Biochemist: An arginine stands out on one strand of our target, a VCBS repeat-containing protein from Rhodobacterales, at a site where aromatic side chains meet loops. The binder is an antibody Fv.

The target sequence is: MRRFALPALMLATTPALADMVGQPLATDLNGDRRAEVFTLQHNGDGSADLSITDTGGRGILAQDIAWIGGPGQEPELGLAPNGSVTLTSKNDSVGRNRWFLTLTIAWRDNAYRVAGYTYTWYDTLDLAAYGVCDINLLTGRGTARIGDAAAQPVTVPRGAPAVTDWKEAAFRLPPACQG

The starting design is: VH: EVQLVQSGAEVKKPGASVKVSCKASGYTSTLEYMYWVRQAPGQGLEWIGEIFSLTGKANFNEKFKSRATLTVDTSTSTAYLELSSLRSEDTAVYYCARGGDTDYWGQGTLVTVSS VL: DIQMTQSPSSLSASVGDRVTITCKASQNIDDTLAWFQQKPGKAPKGLIRSASELVSGVPSRFSGSGSGTDFTLTISSLQPEDFATYYCQQQYKDPWTFGQGTKVEIK

This is the structural model for those sequences.
Amino acid sequence: MRRFALPALMLATTPALADMVGQPLATDLNGDRRAEVFTLQHNGDGSADLSITDTGGRGILAQDIAWIGGPGQEPELGLAPNGSVTLTSKNDSVGRNRWFLTLTIAWRDNAYRVAGYTYTWYDTLDLAAYGVCDINLLTGRGTARIGDAAAQPVTVPRGAPAVTDWKEAAFRLPPACQG
Amino acid sequence: EVQLVQSGAEVKKPGASVKVSCKASGYTSTLEYMYWVRQAPGQGLEWIGEIFSLTGKANFNEKFKSRATLTVDTSTSTAYLELSSLRSEDTAVYYCARGGDTDYWGQGTLVTVSS
Amino acid sequence: DIQMTQSPSSLSASVGDRVTITCKASQNIDDTLAWFQQKPGKAPKGLIRSASELVSGVPSRFSGSGSGTDFTLTISSLQPEDFATYYCQQQYKDPWTFGQGTKVEIK
């Protein structure tokens, strides 16, 4: 007997152009030979929601998936060479501590999942203080590099959560990734 | 000791582009975080933009964002500023700079834009 | 953009004088303020970072203080080589704006 995991179907809203963050991205991520449309939108509380809409107007809403740092620091969608969707949030212009967080979104087990987590950081006034942490959430393995030091392995619990379940505050970044 | 050596003076016509180089020499990776400043004759200092070499990501003063490009070639330890669609008010000395425990500036590159 | 206002725009002083230059930011910049010295025809030279930290190789007669919006550069006993223009720069938020400069001249 097969278990069917029904996706959480939320009423897809077409965002008004004034609420949109950046440009929408159209790509066939789920492999059904029809493009989905990925759209970021302001949610009014300092973060962005991700809408993924199919050609029938149905879709998923992943709330609070990316931080918005103010004007000029809005999150951005992109397409990786392997066809995965990237979602990058940032603080690249305020304070000493600058950072980029890229979530890699892939289709697995009939869901859009946060399959990758890449965190890059630097201090604008202490030029030896920088690093990158690159984690595969499907395997729970990654690497961390601080400054000129050799990269070291890191681990996190396995299991790439669905985008609708992603909670950054609940993600425990390995200590080697925090500088 | 770290030194930043910039390319020589340039004379350009309005509408042209210029590319200024800034080569780092001395101890270690001096190009991780760099910024660029200009100074028009007899005027103060104006921040143009910054680049972090690990990501290649640059940020700009909005005034320059549509016309400026910052890059770093880590294999040659050289940073570049390219400024397009030049105007006479772009006449200035252009500096590369690196902060930290010891402050380092290039010697400056005079760019003159005249018809 | 954060505006940086220096005072005074110029001053005249004698060797041995105590010189004080102030810099005011239009908003809180924590301690992310640098001071630079520039002589004619030369690149700026860093003096102070992070409001109060002396850059390596800079004489101890230079000192900086302040946080938030109000900052001060002090030269405790002016020397002949200190006649120059001084700039503050906030390094808190892009673009990293400068003050308009303070020219220190021989009396």

How do they fit together?

Structural biologist: The structures and all effects on binding come from a computational model, not from measurement. Numbering runs sequentially along each chain, without an antibody scheme.

Your arginine is target R98, which forms salt bridges with VH E50 and VL D94. CDR-H2 lies against target F100, T120, Y122 and Y130, while CDR-L3 follows the target loop from S93 to G95.

Biochemist: The antibody has its own R98. What does VH R98V do?

Structural biologist: The modelled interaction gets weaker, so the starting design remains the current lead. Valine still touches target L127, as arginine does, but VH F52 loses target Y130 and VH T55 loses target T120. The short, branched side chain may unsettle neighbouring loops.

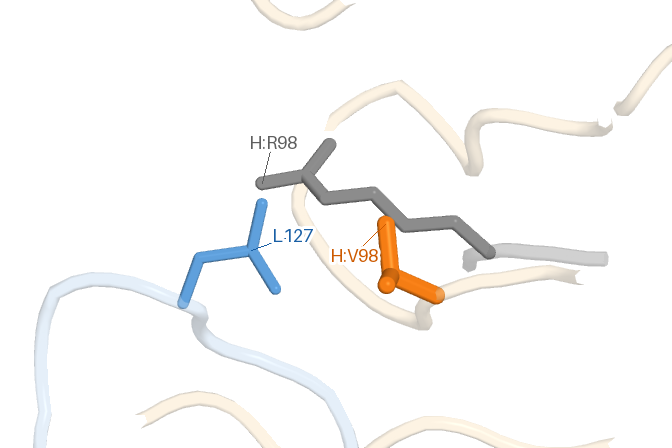
VH R98V beside target L127, with the old side chain gray, the new one orange and the target blue. Here and below, any dashes link polar atoms that lie close in one sampled model; the text goes by what most predictions agree on, which may be fewer bonds.

Biochemist: And VL S52T?

Structural biologist: Predicted affinity is essentially unchanged, and serine stays. Neither side chain makes a lasting contact with the target from this CDR-L2 position.

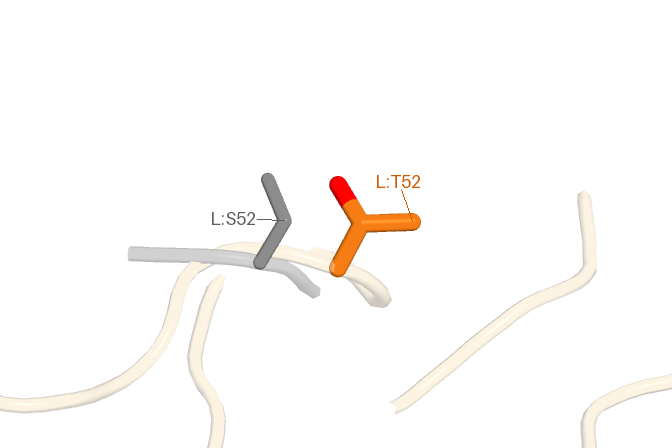
VL S52T, with no target residue near enough to draw.

Biochemist: What about VL K93I, in CDR-L3?

Structural biologist: There is no clear predicted gain or loss, so this mutant is set aside. Lysine grazes target S93 and V94, whereas isoleucine rests against V94. VH G100 also gains a backbone hydrogen bond with target T124, but VL Y92 loses target V94 and VH F52 loses target Y130. The changes may cancel.

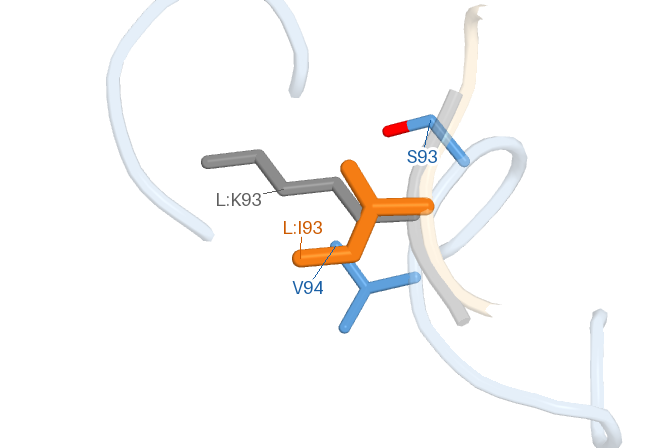
VL K93I beside target S93 and V94.

Biochemist: Suppose we combine VH T55I + VH K57N + VL K93I?

Structural biologist: Predicted affinity increases, and this mutant becomes the current lead. VH I55 keeps threonine's contacts with target F100 and T120, VH N57 takes over from lysine against F100, and VL I93 again meets target V94. VL R49 loses its hydrogen bond to the backbone of target L125. A more hydrophobic residue beside F100 plausibly helps, but no single substitution can take the credit.

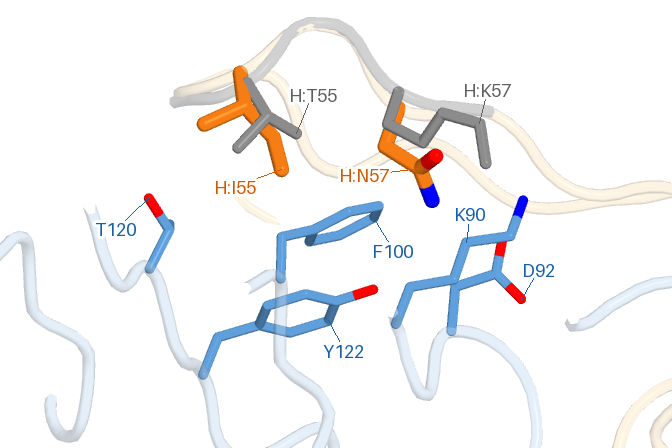
VH T55I + VH K57N among target K90, D92, F100, T120 and Y122.

Biochemist: How does VH M34L fare on that background?

Structural biologist: The modelled interaction holds about level, and methionine is retained. Neither residue steadily engages the target. VL Y92 loses its packing against target G95, apparently at little cost.

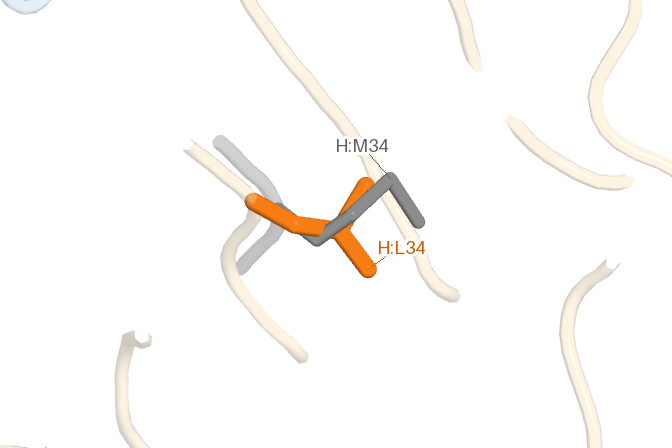
VH M34L, with no target residue within drawing range.

Biochemist: What happens with VL D94V?

Structural biologist: It brings a large predicted loss and is dropped. Valine preserves the packing and backbone hydrogen bond with target S93, but cannot form aspartate's salt bridge to target R98. That missing charge is the likeliest cause, although VH E32 also loses target Y130 and VL Y92 stops packing against target G95. New contacts from VH N57 to target Y122 and VH N59 to target D92 do not compensate.

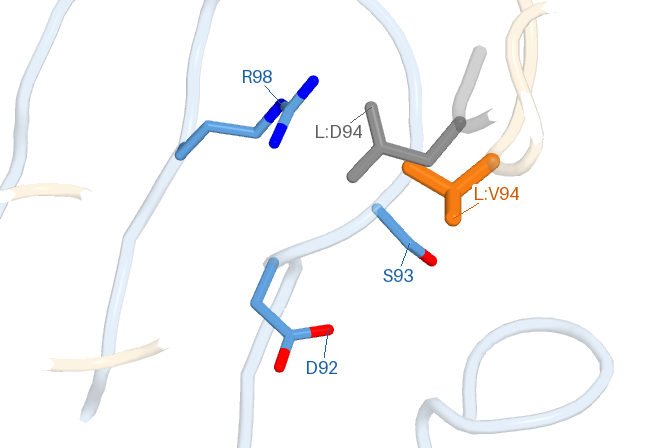
VL D94V beside target D92, S93 and R98.

Biochemist: And VH L54V + VH I55L + VH G100D?

Structural biologist: Together they are predicted to destabilize the complex, so the current lead stands. Shortening VH L54 keeps target Y130 but gives up V132. VH L55 keeps target T120 while trading F100 for Y122. VH D100 leans on target L127, where glycine only skims T124 and L125. VH E32 also loses its hydrogen bond to target Y130. Poorer hydrophobic coverage could be responsible, but the effects cannot be separated.

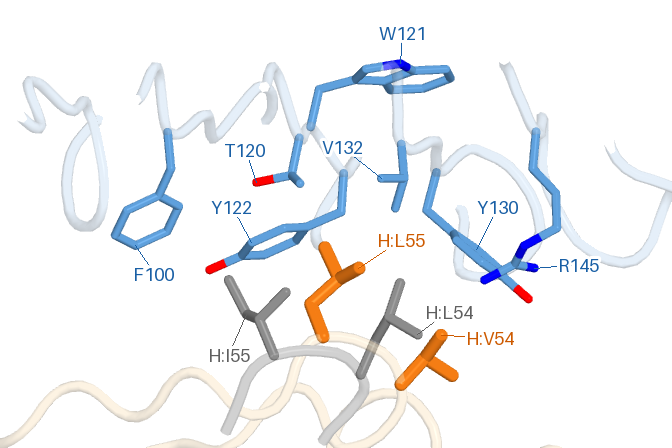
VH L54V + VH I55L facing target residues including F100, T120, Y122, Y130 and V132.

Biochemist: What does VH E50K do?

Structural biologist: Predicted affinity decreases sharply, and glutamate stays. Its salt bridge to target R98 gives way to a positive charge beside that arginine. Lysine does pair with target D92 and hydrogen-bond to Y122, and VL D31 pairs with target R96. Repulsion probably outweighs such gains, perhaps compounded by losing the VH E32 hydrogen bond to target Y130 and VH Y33's contact with target T124.

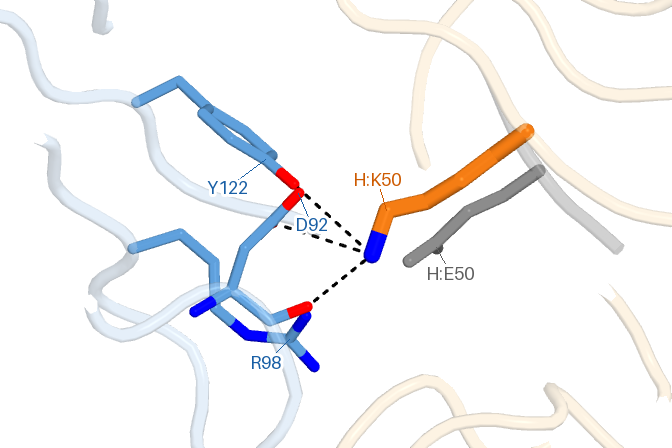
VH E50K beside target D92, R98 and Y122.

Biochemist: How about VH G99T, in CDR-H3?

Structural biologist: The modelled interaction gets stronger, and the substitution joins the current lead. The contacts don't explain why, since both residues merely brush target T124 and L127. Threonine might restrict the loop's flexibility, but that is conjecture.

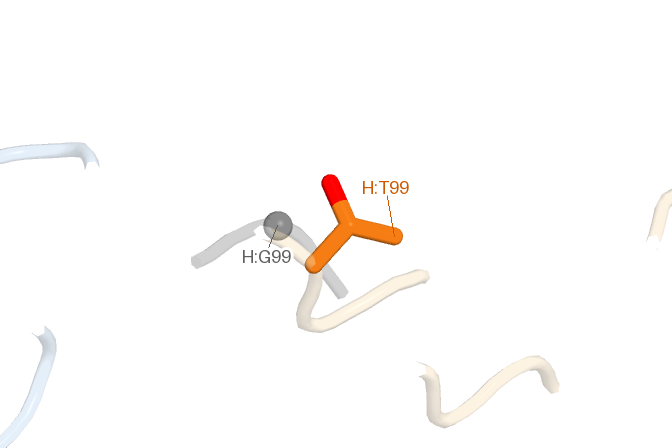
VH G99T, with no target residue close enough to show.

Biochemist: And VH Y33R?

Structural biologist: Predicted affinity hardly moves, so tyrosine stays. Arginine keeps target Y122 and L127, exchanges T124 for Y130, and hydrogen-bonds to the target backbone at D123, D126 and L127. The antibody shifts, bringing VH E32 into a salt bridge with target R145 while breaking the one between VH E50 and target R98. The new contacts seem to offset that loss.

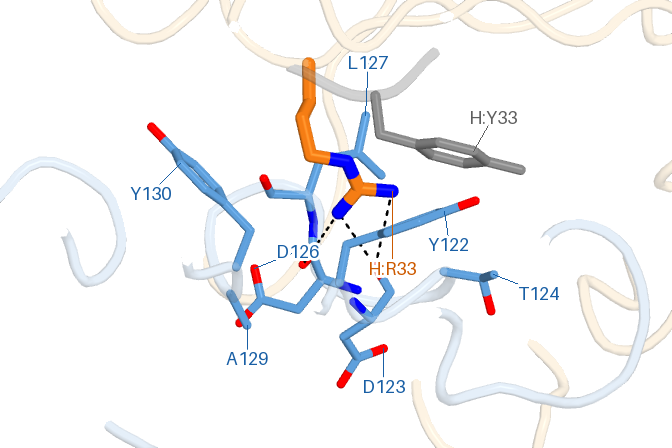
VH Y33R among target residues including Y122, D123, T124, D126, L127 and Y130.

Biochemist: What about VL D94Y?

Structural biologist: This mutant is predicted to destabilize the complex severely and is discarded. No reliable binding arrangement emerges, so I can't describe new contacts. Like valine, tyrosine removes the charge facing target R98, and its bulk may also fit poorly beside target S93.

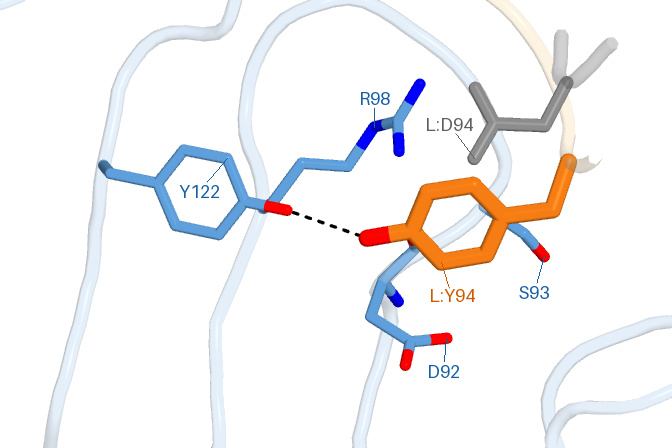
VL D94Y with target D92, S93, R98 and Y122.

Biochemist: How does VH R98L compare with the current lead?

Structural biologist: It is about even in predicted affinity and isn't adopted. Leucine maintains the contact with target L127, and VH T30 gains hydrogen bonding to target D148. The positive charge therefore looks dispensable here. Leucine may mimic arginine's long hydrocarbon stem better than valine does, although those mutants have different backgrounds.

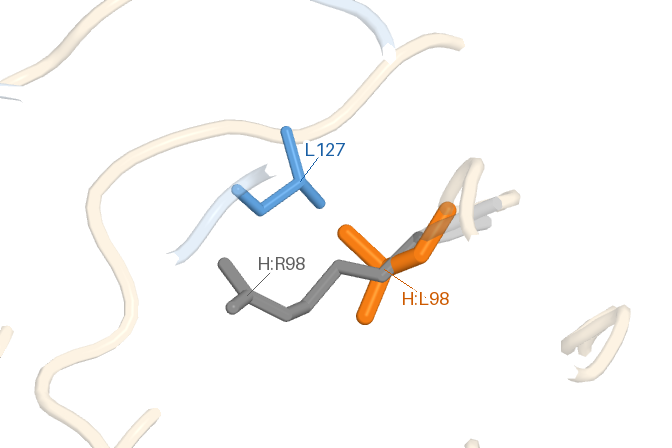
VH R98L beside target L127.

Biochemist: What does VL T32L do?

Structural biologist: It gives a predicted gain and is carried forward. In the current lead, threonine only grazes target L125, while leucine settles against target G95 and R96. Its longer nonpolar side chain probably fits that loop more closely. The gain comes despite VH Y33 losing target L127 and VL R49 approaching the similarly charged target R96.

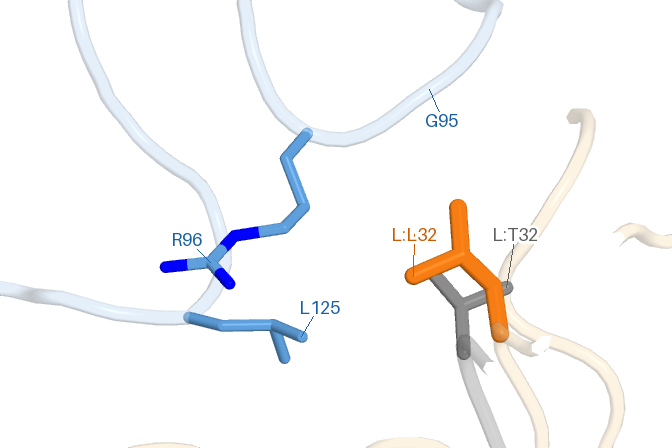
VL T32L beside target G95, R96 and L125.

Biochemist: And VL Q91H?

Structural biologist: Predicted affinity decreases, so glutamine stays. Histidine presses against target L125, which glutamine scarcely reaches, and VH Y33 and F52 regain target L127 and Y130, respectively. VL R49 is no longer near target R96, but loses its hydrogen bond to the L125 backbone. The ring may disturb the local fit, though these contacts don't settle the cause.

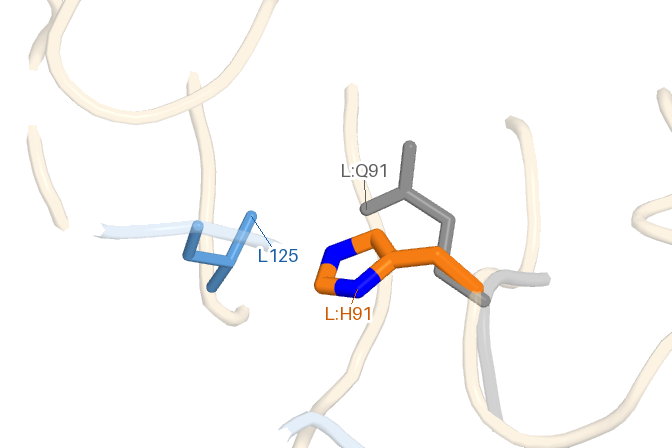
VL Q91H beside target L125.

Biochemist: What about the framework substitution VL R49Y?

Structural biologist: The modelled interaction is much the same, leaving the current lead in place. Tyrosine removes the like-charge encounter with target R96, but gives up the backbone hydrogen bond to target L125 and only brushes that residue. Those effects plausibly balance.

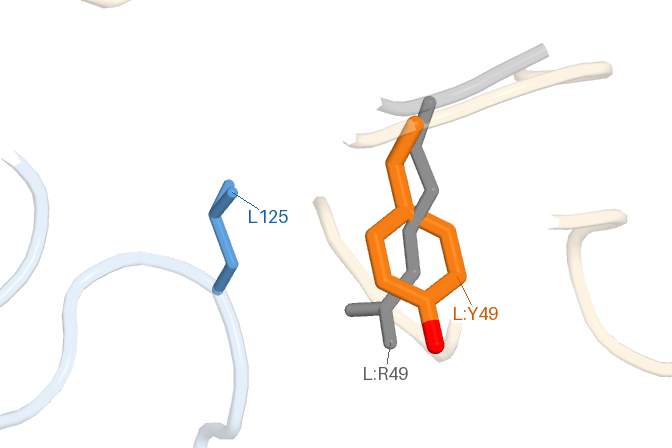
VL R49Y beside target L125.

Biochemist: Which design comes out best overall?

Structural biologist: The one carrying VH T55I + VH K57N + VH G99T + VL T32L + VL K93I. Its modelled interaction is far stronger than the starting design's, and its interface is predicted with confidence.

Its sequence is: VH: EVQLVQSGAEVKKPGASVKVSCKASGYTSTLEYMYWVRQAPGQGLEWIGEIFSLIGNANFNEKFKSRATLTVDTSTSTAYLELSSLRSEDTAVYYCARTGDTDYWGQGTLVTVSS VL: DIQMTQSPSSLSASVGDRVTITCKASQNIDDLLAWFQQKPGKAPKGLIRSASELVSGVPSRFSGSGSGTDFTLTISSLQPEDFATYYCQQQYIDPWTFGQGTKVEIK

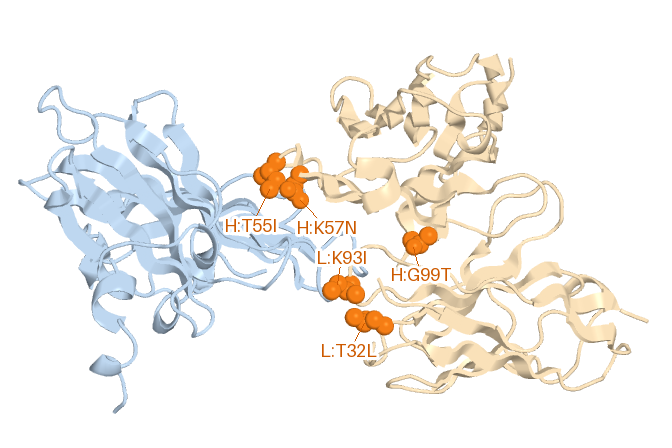
The whole final complex, with the target pale blue, the binder pale orange and side chains that differ from the start as orange spheres.

Biochemist: So what does this target want from a binder?

Structural biologist: The predictions chiefly favor acidic side chains at VH 50 and VL 94, facing target R98. Around them, they favor leucine at VL 32 against target G95 and R96, and threonine over glycine at VH 99. As a group, they also favor isoleucine at VH 55 against target F100 and T120, asparagine at VH 57 by target D92 and F100, and isoleucine at VL 93 against target V94.

The best design retains aromatic VH Y33 and F52 over target Y122, VH L54 against target V132, and backbone hydrogen bonds from CDR-L3 to target S93 and G95.

The predictions argue most strongly against removing the charge at VL 94 or reversing it at VH 50. They also disfavor valine at VH 98, histidine at VL 91, and the combination VH L54V + VH I55L + VH G100D. Judge each new contact alongside whatever it displaces.